# Substitutions in a nanobody against a Moraxella putative antidote protein

The starting design is a 113-residue nanobody (VHH) with no settled position on its target, a putative addiction module antidote protein from Moraxella. Structures and binding outcomes alike are computed, reflecting a model's assessment of the interface rather than any measurement.

Target sequence: MKTPTEFNVFDYFDTDDEILDYLNDCYNDADERLFVSAIGHLMKKKGVAEVSRLTGLNRESLYKTINGTTSPSWDTMMRILKALDIGFTIKFNQHDACHAYNA

Starting nanobody: DVQLQASGGGSVQAGGSLRLSCVASQNIFDGGVSGWYRQVPGSQRERVALIALRRTTYAGSVEGRFTISRDNAKNSIYLQMNNLKPEDSAVYYCRAANGYEYWGQGTQVTVSS

Modelled complex:
Amino acid sequence: MKTPTEFNVFDYFDTDDEILDYLNDCYNDADERLFVSAIGHLMKKKGVAEVSRLTGLNRESLYKTINGTTSPSWDTMMRILKALDIGFTIKFNQHDACHAYNA
Amino acid sequence: DVQLQASGGGSVQAGGSLRLSCVASQNIFDGGVSGWYRQVPGSQRERVALIALRRTTYAGSVEGRFTISRDNAKNSIYLQMNNLKPEDSAVYYCRAANGYEYWGQGTQVTVSS
């Protein structure tokens, strides 16, 4: 019988590119909760106390994000992303059928 | 408790193909991380292929030759191995982590030149 261990998906990736690919997949999923959950796992890996120090957010608020029980405000999410050194570039999505509508 | 049963190994000549199967006693492959690892005696286990969410990743040495897949209805993951080489000979283990970590008992793959 195996002893229960806490699961963190980021313990299974070997490279930063694999981490980034997973984050992008979560962000682009129809289920908005996946990205927030993935960010929660990264906060736990970096250390919740350190993220609290960098963001100025209390640990209780950060644990709600880690546990997936609430959706954080945009301000909260942006502070957390900055503390994790995560940025993103805004782009338009590609559309396979755009030429079909020009006629 | 969840158990993983790996099968499908065997002996094959270089250039051949094999398909490994890993069946779970419960539905554990629909989340978390799942994959295949291999071990040659005297070496550490190495990652061969992985599924996380909907993305697959492969070790460089097997990319283009091996394909991991998942069938949640059958509680199974698979590894299709094409164009096998003698250096692919190893015991292959399936792994799943979804709440807890589980390993299969392994299945031997032997590729002769």
């Amino acid at each position: 019988m195996k002893t229960p261990t806490e699961f963190n998906v980021f313990d299974y990736f070997d490279t930063d590119d694999e981490i980034l690919d997973y984050l992008n997949d979560c962000y682009n999923d129809a289920d908005e909760r996946l990205f927030v959950s993935a960010i929660g796992h990264l906060m736990k890996k970096k250390g919740v106390a350190e993220v609290s120090r960098l963001t100025g957010l209390n640990r209780e608020s950060l644990y709600k994000t880690i546990n997936g029980t609430t959706s954080p405000s945009w301000d909260t999410m942006m502070r957390i992303l900055k503390a994790l050194d995560i940025g993103f570039t805004i782009k338009f999505n590609q559309h396979d059928a755009c030429h079909a509508y020009n006629a | 408790d969840v158990q993983l049963q790996a099968s499908g190994g065997g002996s094959v000549q270089a250039g051949g193909s094999l398909r490994l199967s890993c069946v779970a006693s419960q539905n554990i492959f629909d989340g978390g991380v799942s994959g295949w690892y291999r071990q040659v005696p005297g070496s550490q286990r190495e990652r061969v292929a992985l599924i996380a969410l909907r993305r697959t990743t492969y070790a460089g040495s097997v990319e283009g030759r091996f394909t991991i897949s998942r069938d949640n209805a059958k509680n199974s993951i698979y590894l299709q191995m094409n164009n096998l080489k003698p250096e692919d000979s190893a015991v292959y283990y399936c792994r799943a982590a979804n709440g807890y970590e589980y390993w299969g008992q392994g299945t031997q793959v032997t590729v002769s030149s």

Numbering runs sequentially along each chain and follows no antibody scheme. Every substitution is in the nanobody, and each variant is built on and compared with the incumbent, the best design so far.

## 1. L53A, E101P and Y102H

This variant alters Leu53 in CDR2 and Glu101 and Tyr102 in CDR3, none with an assignable target partner. The combination is predicted to be deleterious. Its placement stays uncertain, and no single substitution can be blamed.

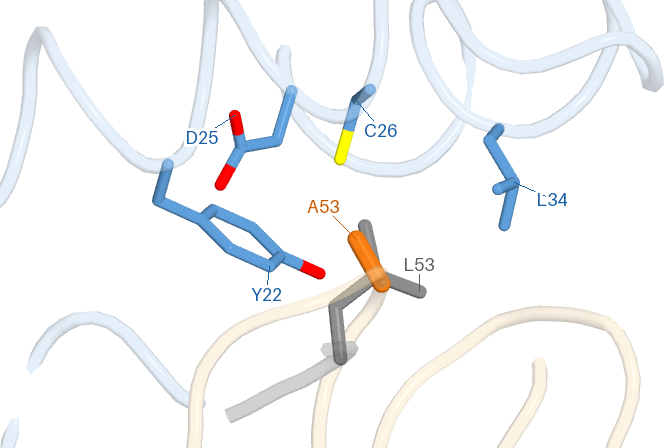
L53A, with the old side chain in gray, the new one in orange, and target Tyr22, Asp25, Cys26 and Leu34 in blue. In every panel, a dashed line is a polar contact in that particular model; the discussion ignores those that don't recur across predictions.

## 2. R54G

Arg54 in CDR2, whose contacts are undefined, loses its side chain. The variant is predicted to bind more weakly. No reliable arrangement emerges, but giving up a positive charge may be costly against this acidic target.

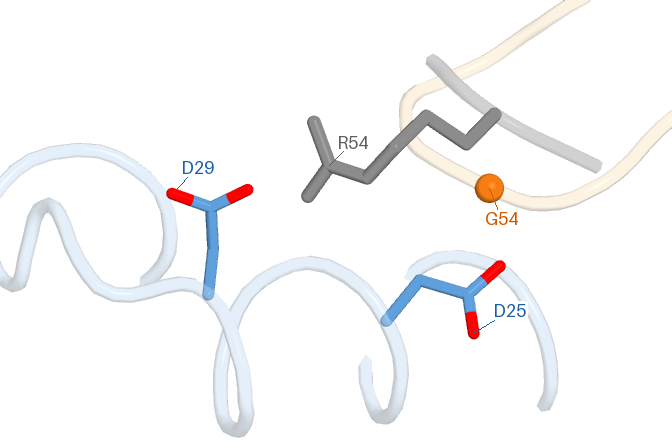
R54G, shown with target Asp25 and Asp29.

## 3. T57E

Thr57 in CDR2, likewise without known partners, becomes glutamate. The change is predicted to be neutral and is not kept. The complex remains unresolved, offering no structural explanation.

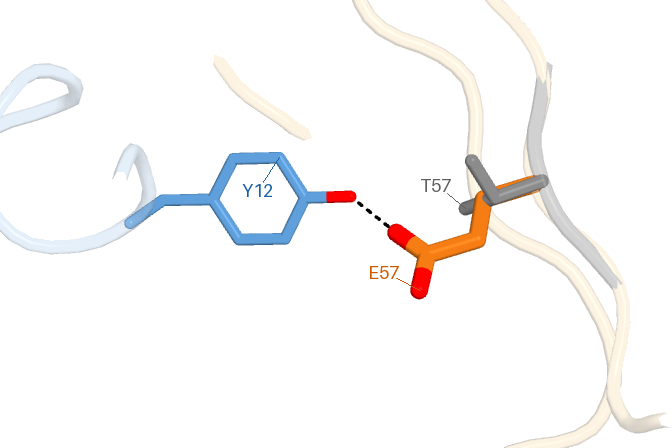
T57E with target Tyr12, the old binder superposed on the new pose.

## 4. G32V, A52V and R54K

Valines replace Gly32 in CDR1 and Ala52 in CDR2, while Arg54 becomes lysine; none has established contacts. The set is predicted to be tolerated, without gain, so the incumbent stays. Docking is still ambiguous, though lysine may preserve a useful charge at 54.

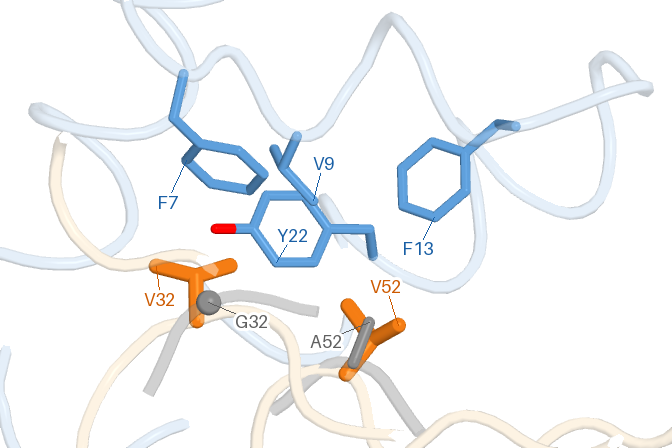
A52V and G32V, with target Phe7, Val9, Phe13 and Tyr22.

## 5. L53R

Leu53, still unplaced against the target, becomes arginine. The predicted effect is negative. There are no trustworthy contacts to inspect, but extra positive charge apparently does not help everywhere in CDR2.

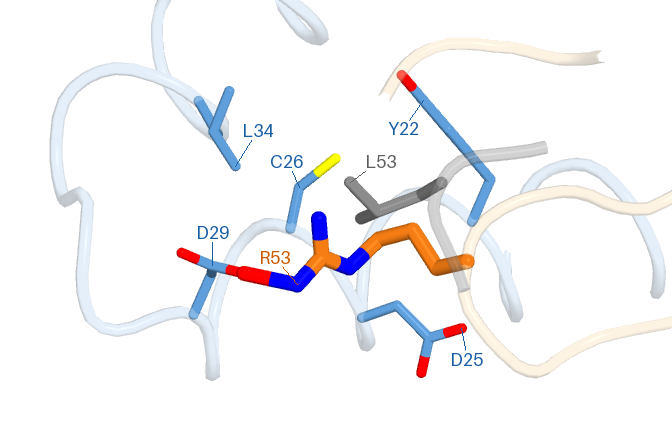
L53R, with target Tyr22, Asp25, Cys26, Asp29 and Leu34.

## 6. V33M, R54F and R55K

Val33 in CDR1 lengthens to methionine, and Arg54 and Arg55 in CDR2 become phenylalanine and lysine, all at sites with undetermined partners. Together they are predicted to be damaging. The geometry stays uncertain; lost charge at 54 could contribute, but is not isolated here.

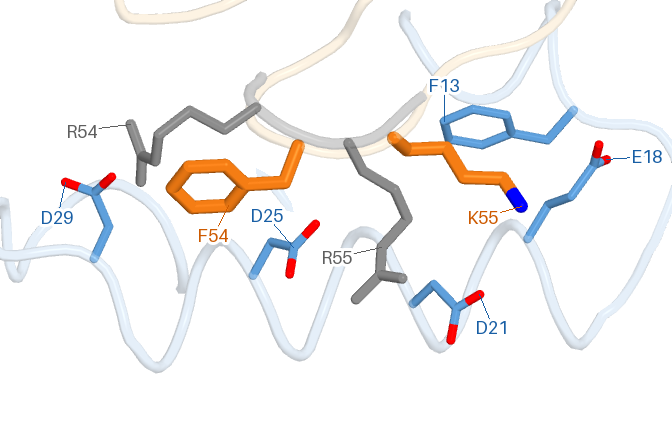
R55K and R54F, with target Phe13, Glu18, Asp21, Asp25 and Asp29.

## 7. L53F

An aromatic ring replaces the branched side chain of Leu53, whose neighbors remain undefined. Binding is predicted to weaken. The nanobody again fails to settle, but the result suggests that hydrophobicity alone is insufficient here.

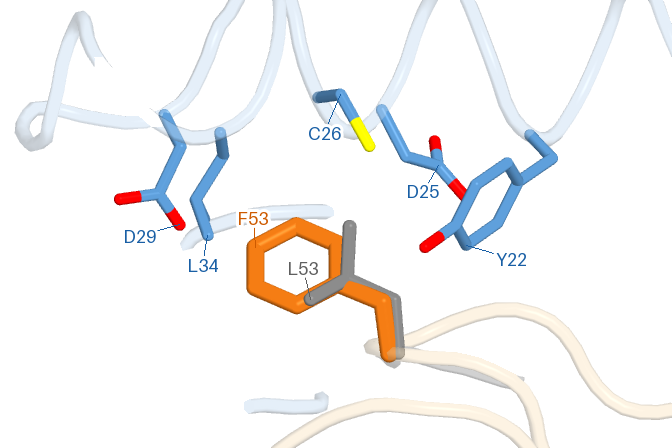
L53F, alongside target Tyr22, Asp25, Cys26, Asp29 and Leu34.

## 8. Y102T

Tyr102, at the end of CDR3 and without an identified contact, shrinks to threonine. This is predicted to be deleterious. With neither complex well defined, the cause is unclear.

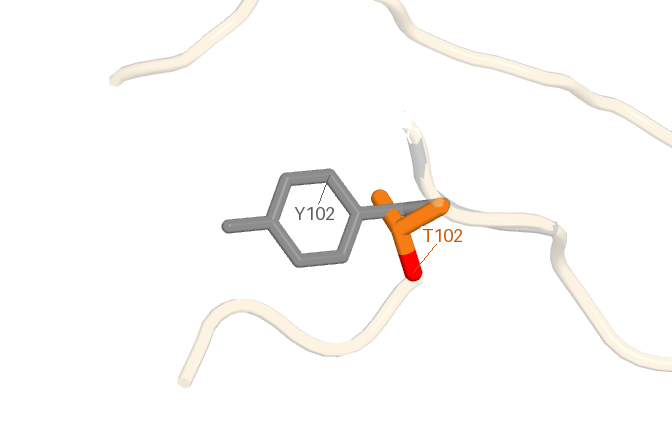
Y102T, with the old binder laid onto the new pose and no target residue near enough to draw.

## 9. R54A

Arg54, its partners unknown, is trimmed to alanine. The predicted effect is negative, and placement remains doubtful. Since alanine and glycine both fare worse, losing the long cationic side chain is a likelier cause than glycine's flexibility.

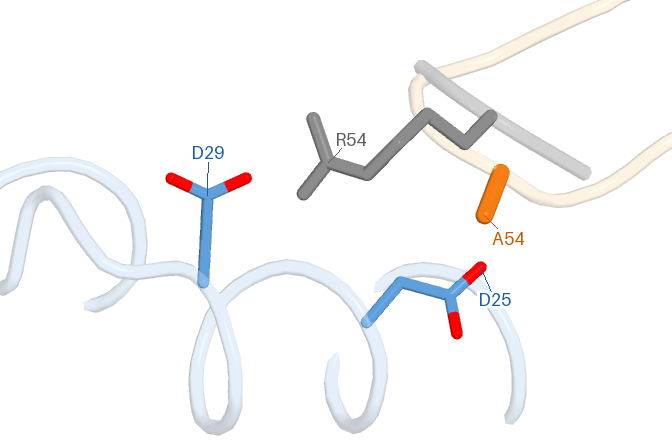
R54A, with target Asp25 and Asp29.

## 10. R95S

Serine replaces Arg95 at the base of CDR3, where no contacts can be assigned. The variant is predicted to bind more weakly. Either reach or charge could matter, and the unsettled model cannot distinguish them.

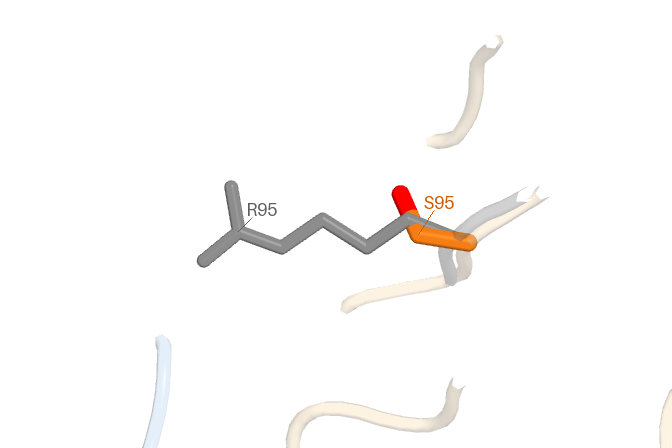
R95S, with the old binder superposed on the new pose and no target residue within drawing distance.

## 11. E101Y

Glu101 in CDR3, also lacking defined partners, becomes tyrosine. The substitution is predicted to be damaging, leaving the starting design as the incumbent. No dependable interface explains why, though removing an acid is evidently no guarantee of improvement.

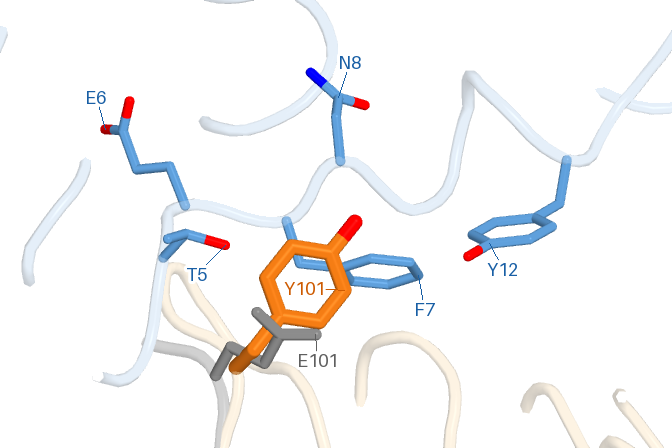
E101Y with target Thr5, Glu6, Phe7, Asn8 and Tyr12, the old binder overlaid on the new pose.

## 12. G99K

Gly99 in CDR3, with no assignable contacts, becomes lysine. This variant is predicted to bind far more tightly and becomes the incumbent.

The nanobody now takes a definite position, with Lys99 just brushing target Thr5 and Phe7. Such slight contact does not account for so large a gain. Lysine may restrict the loop's conformations while adding a charge that complements the acidic target.

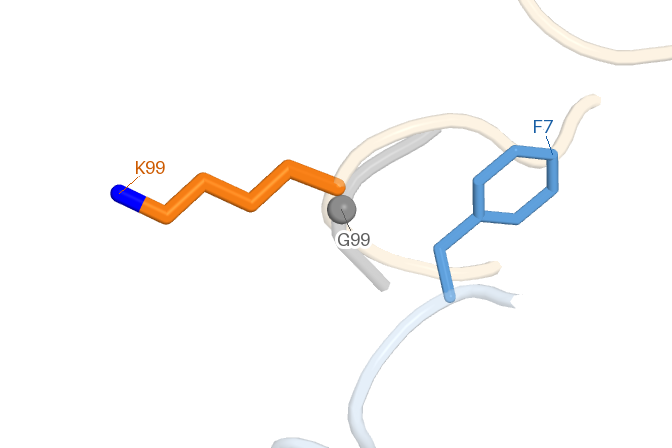
G99K, with target Phe7.

## 13. K99Y

Lys99, which grazes target Thr5 and Phe7, becomes tyrosine. The predicted effect is strongly negative, so lysine stays. The defined binding mode disappears, suggesting that simply replacing glycine is not enough: lysine's charge or slender shape probably matters.

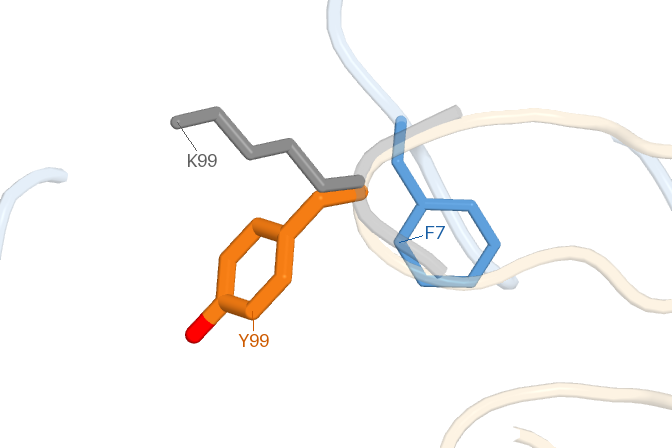
K99Y with target Phe7, the variant laid onto the earlier design's pose.

## 14. L53H

In the incumbent, Leu53 rests against target Asp25, Cys26 and Leu34. Replacing it with histidine is predicted to be deleterious.

His53 keeps the Asp25 and Leu34 contacts and adds packing and a hydrogen bond with target Asp29, but loses Cys26. The polar bond apparently cannot repay the lost aliphatic fit. A preference for leucine's shape would also explain the arginine and phenylalanine results.

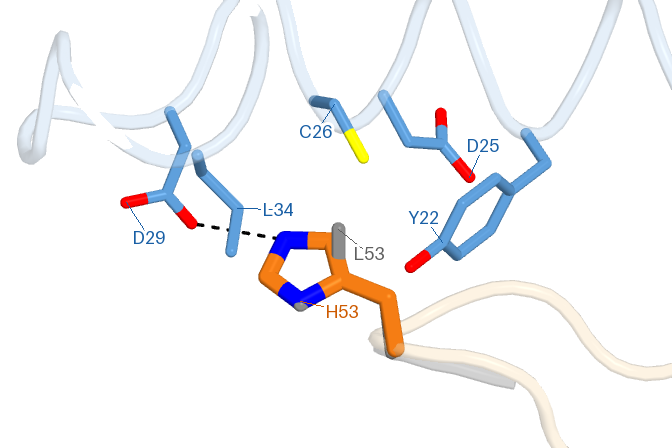
L53H, with target Tyr22, Asp25, Cys26, Asp29 and Leu34.

## 15. F29G, T56K and T57I

Phe29 in CDR1 and Thr56 in CDR2 make no persistent target contact, while Thr57 lies against target Glu18. Changing them to glycine, lysine and isoleucine is predicted to be beneficial, and all three are carried forward.

Ile57 retains Glu18 and also reaches target Phe13, a natural partner for a hydrophobic side chain. Gly29 and Lys56 form no lasting contacts, but could act through loop shape or overall charge, so the credit cannot be assigned.

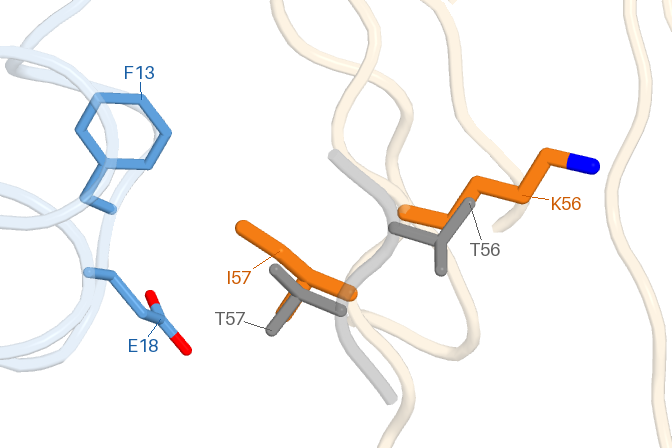
T57I and T56K, with target Phe13 and Glu18.

## 16. L53P, R55G and Y102R

Leu53 sits against target Asp25 and Cys26, Arg55 forms salt bridges with target Asp21 and Asp25, and Tyr102 skims target Lys2. Substituting proline, glycine and arginine, respectively, is predicted to be severely damaging.

The nanobody can no longer be placed reliably. Proline may distort CDR2, and glycine cannot form the salt bridges, but these effects are inseparable from the change at 102.

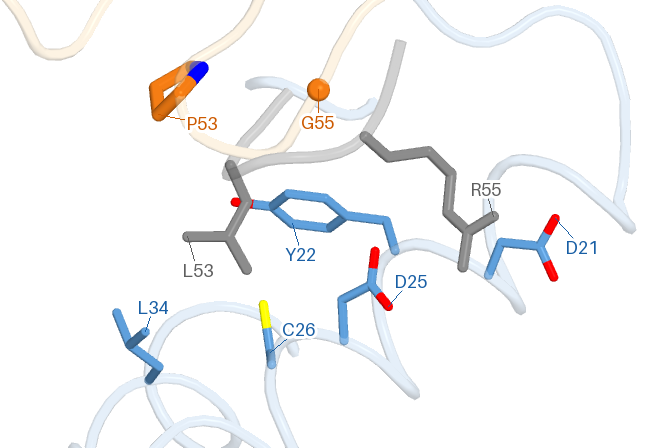
L53P and R55G, with target Asp21, Tyr22, Asp25, Cys26 and Leu34.

## 17. A97M

Ala97 in CDR3, nestled against target Phe7 and Tyr12, becomes methionine. The variant is predicted to bind far more weakly.

Met97 touches the same rings, and binder Val33 gains contact with target Val9. However, target Tyr12 loses its hydrogen bond with binder Glu101 and the one from binder Arg47 to its backbone. The longer side chain probably wedges the surfaces out of register.

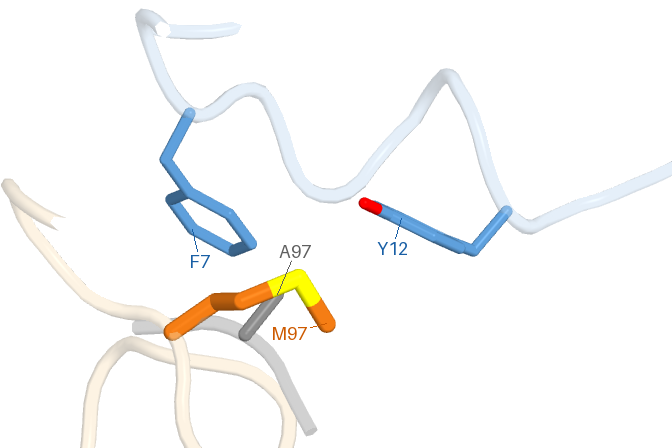
A97M, with target Phe7 and Tyr12.

## 18. R55Y

Tyrosine replaces Arg55, which leans on target Asp21 and pairs its charge with both Asp21 and Asp25. The predicted effect is negative, and the incumbent stands.

Tyr55 contacts target Phe13, Asp21 and Tyr22, but the salt bridges are gone. Binder Val33 gains target Val9, while binder Arg47, Ala52 and Leu53 lose packing against target Asp14, Phe13 and Asp25, respectively. Aromatic contact seems a poor exchange for charge pairing on this acidic helix.

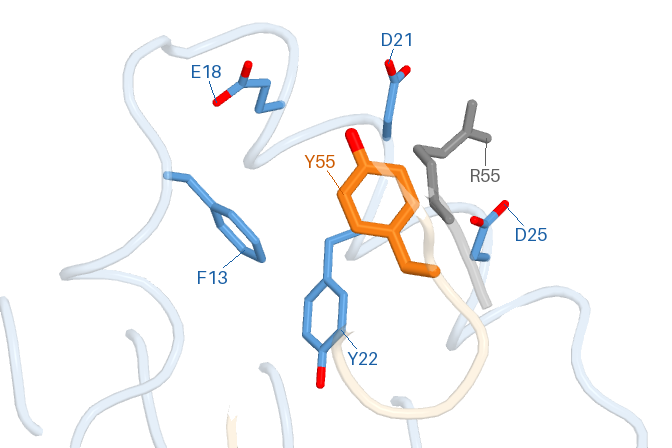
R55Y, with target Phe13, Glu18, Asp21, Tyr22 and Asp25.

## 19. A97G

Ala97, lying against target Phe7 and Tyr12, loses its methyl group. The substitution is predicted to be advantageous and is kept.

Gly97 only grazes those rings, but CDR1 engages more fully: Asp30 meets target Phe7, the Gly31 backbone hydrogen-bonds to target Tyr22, and Val33 reaches target Val9. Binder Ala52 gives up target Tyr22, and Ile57 gives up Phe13. Taken with the methionine result, this suggests that minimal bulk at 97 lets the surrounding loops seat better. The Val9 contact is unlikely to suffice, since two poorer variants also gain it.

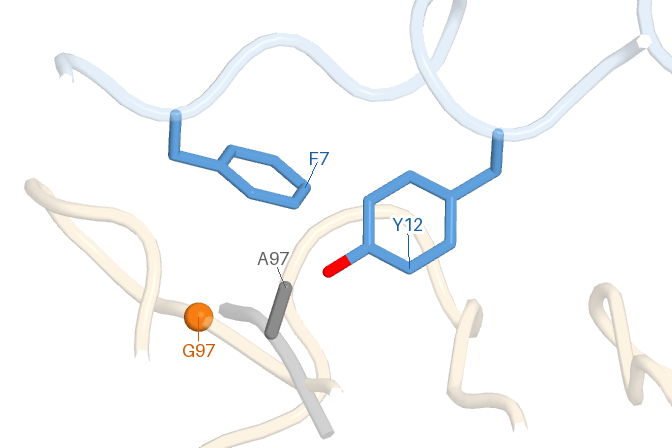
A97G, with target Phe7 and Tyr12.

## What this target wants from a binder

The best design overall is variant 19, carrying F29G, T56K, T57I, A97G and G99K. It has a confidently modelled interface and is predicted to bind far more tightly than the start.

Final nanobody: DVQLQASGGGSVQAGGSLRLSCVASQNIGDGGVSGWYRQVPGSQRERVALIALRRKIYAGSVEGRFTISRDNAKNSIYLQMNNLKPEDSAVYYCRAGNKYEYWGQGTQVTVSS

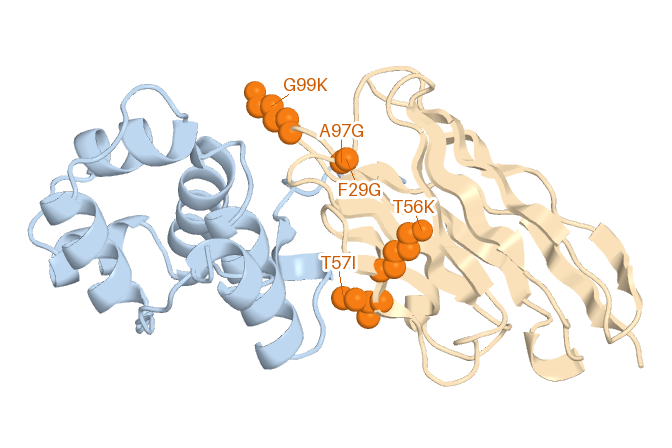
The whole final complex, with the target pale blue, the binder pale orange and side chains that differ from the start as orange spheres.

The predictions favor a CDR3 that runs along the target's N-terminal loop. Binder Lys99 and Glu101 make backbone-to-backbone hydrogen bonds with target Phe7 and Thr5, respectively, while Tyr100 covers target Pro4 and Thr5. Binder Arg95 and Glu101 both meet target Tyr12, the glutamate through a hydrogen bond as well as packing. Lysine at 99 and glycine at 97 are the individually supported gains.

On the target's helices, the predictions favor hydrophobic packing flanked by positive charge. Binder Val33, Leu50 and Ala52 together cover target Phe7, Val9, Tyr12 and Phe13, and Leu53 fits against target Tyr22, Asp25, Cys26 and Leu34. Framework Arg47 forms salt bridges with target Asp14 and Glu18, as Arg55 does with Asp21 and Asp25. A basic residue at 54 also appears preferable, although that evidence comes from uncertain complexes and it has no final contact.

The predictions argue against bulk at 97, tyrosine at 55, 99 or 101, shortening Arg54, Arg95 or Tyr102, and exchanging Leu53 for a charged or aromatic residue. They favor keeping the existing salt bridges and hydrogen bonds over trading them for extra packing.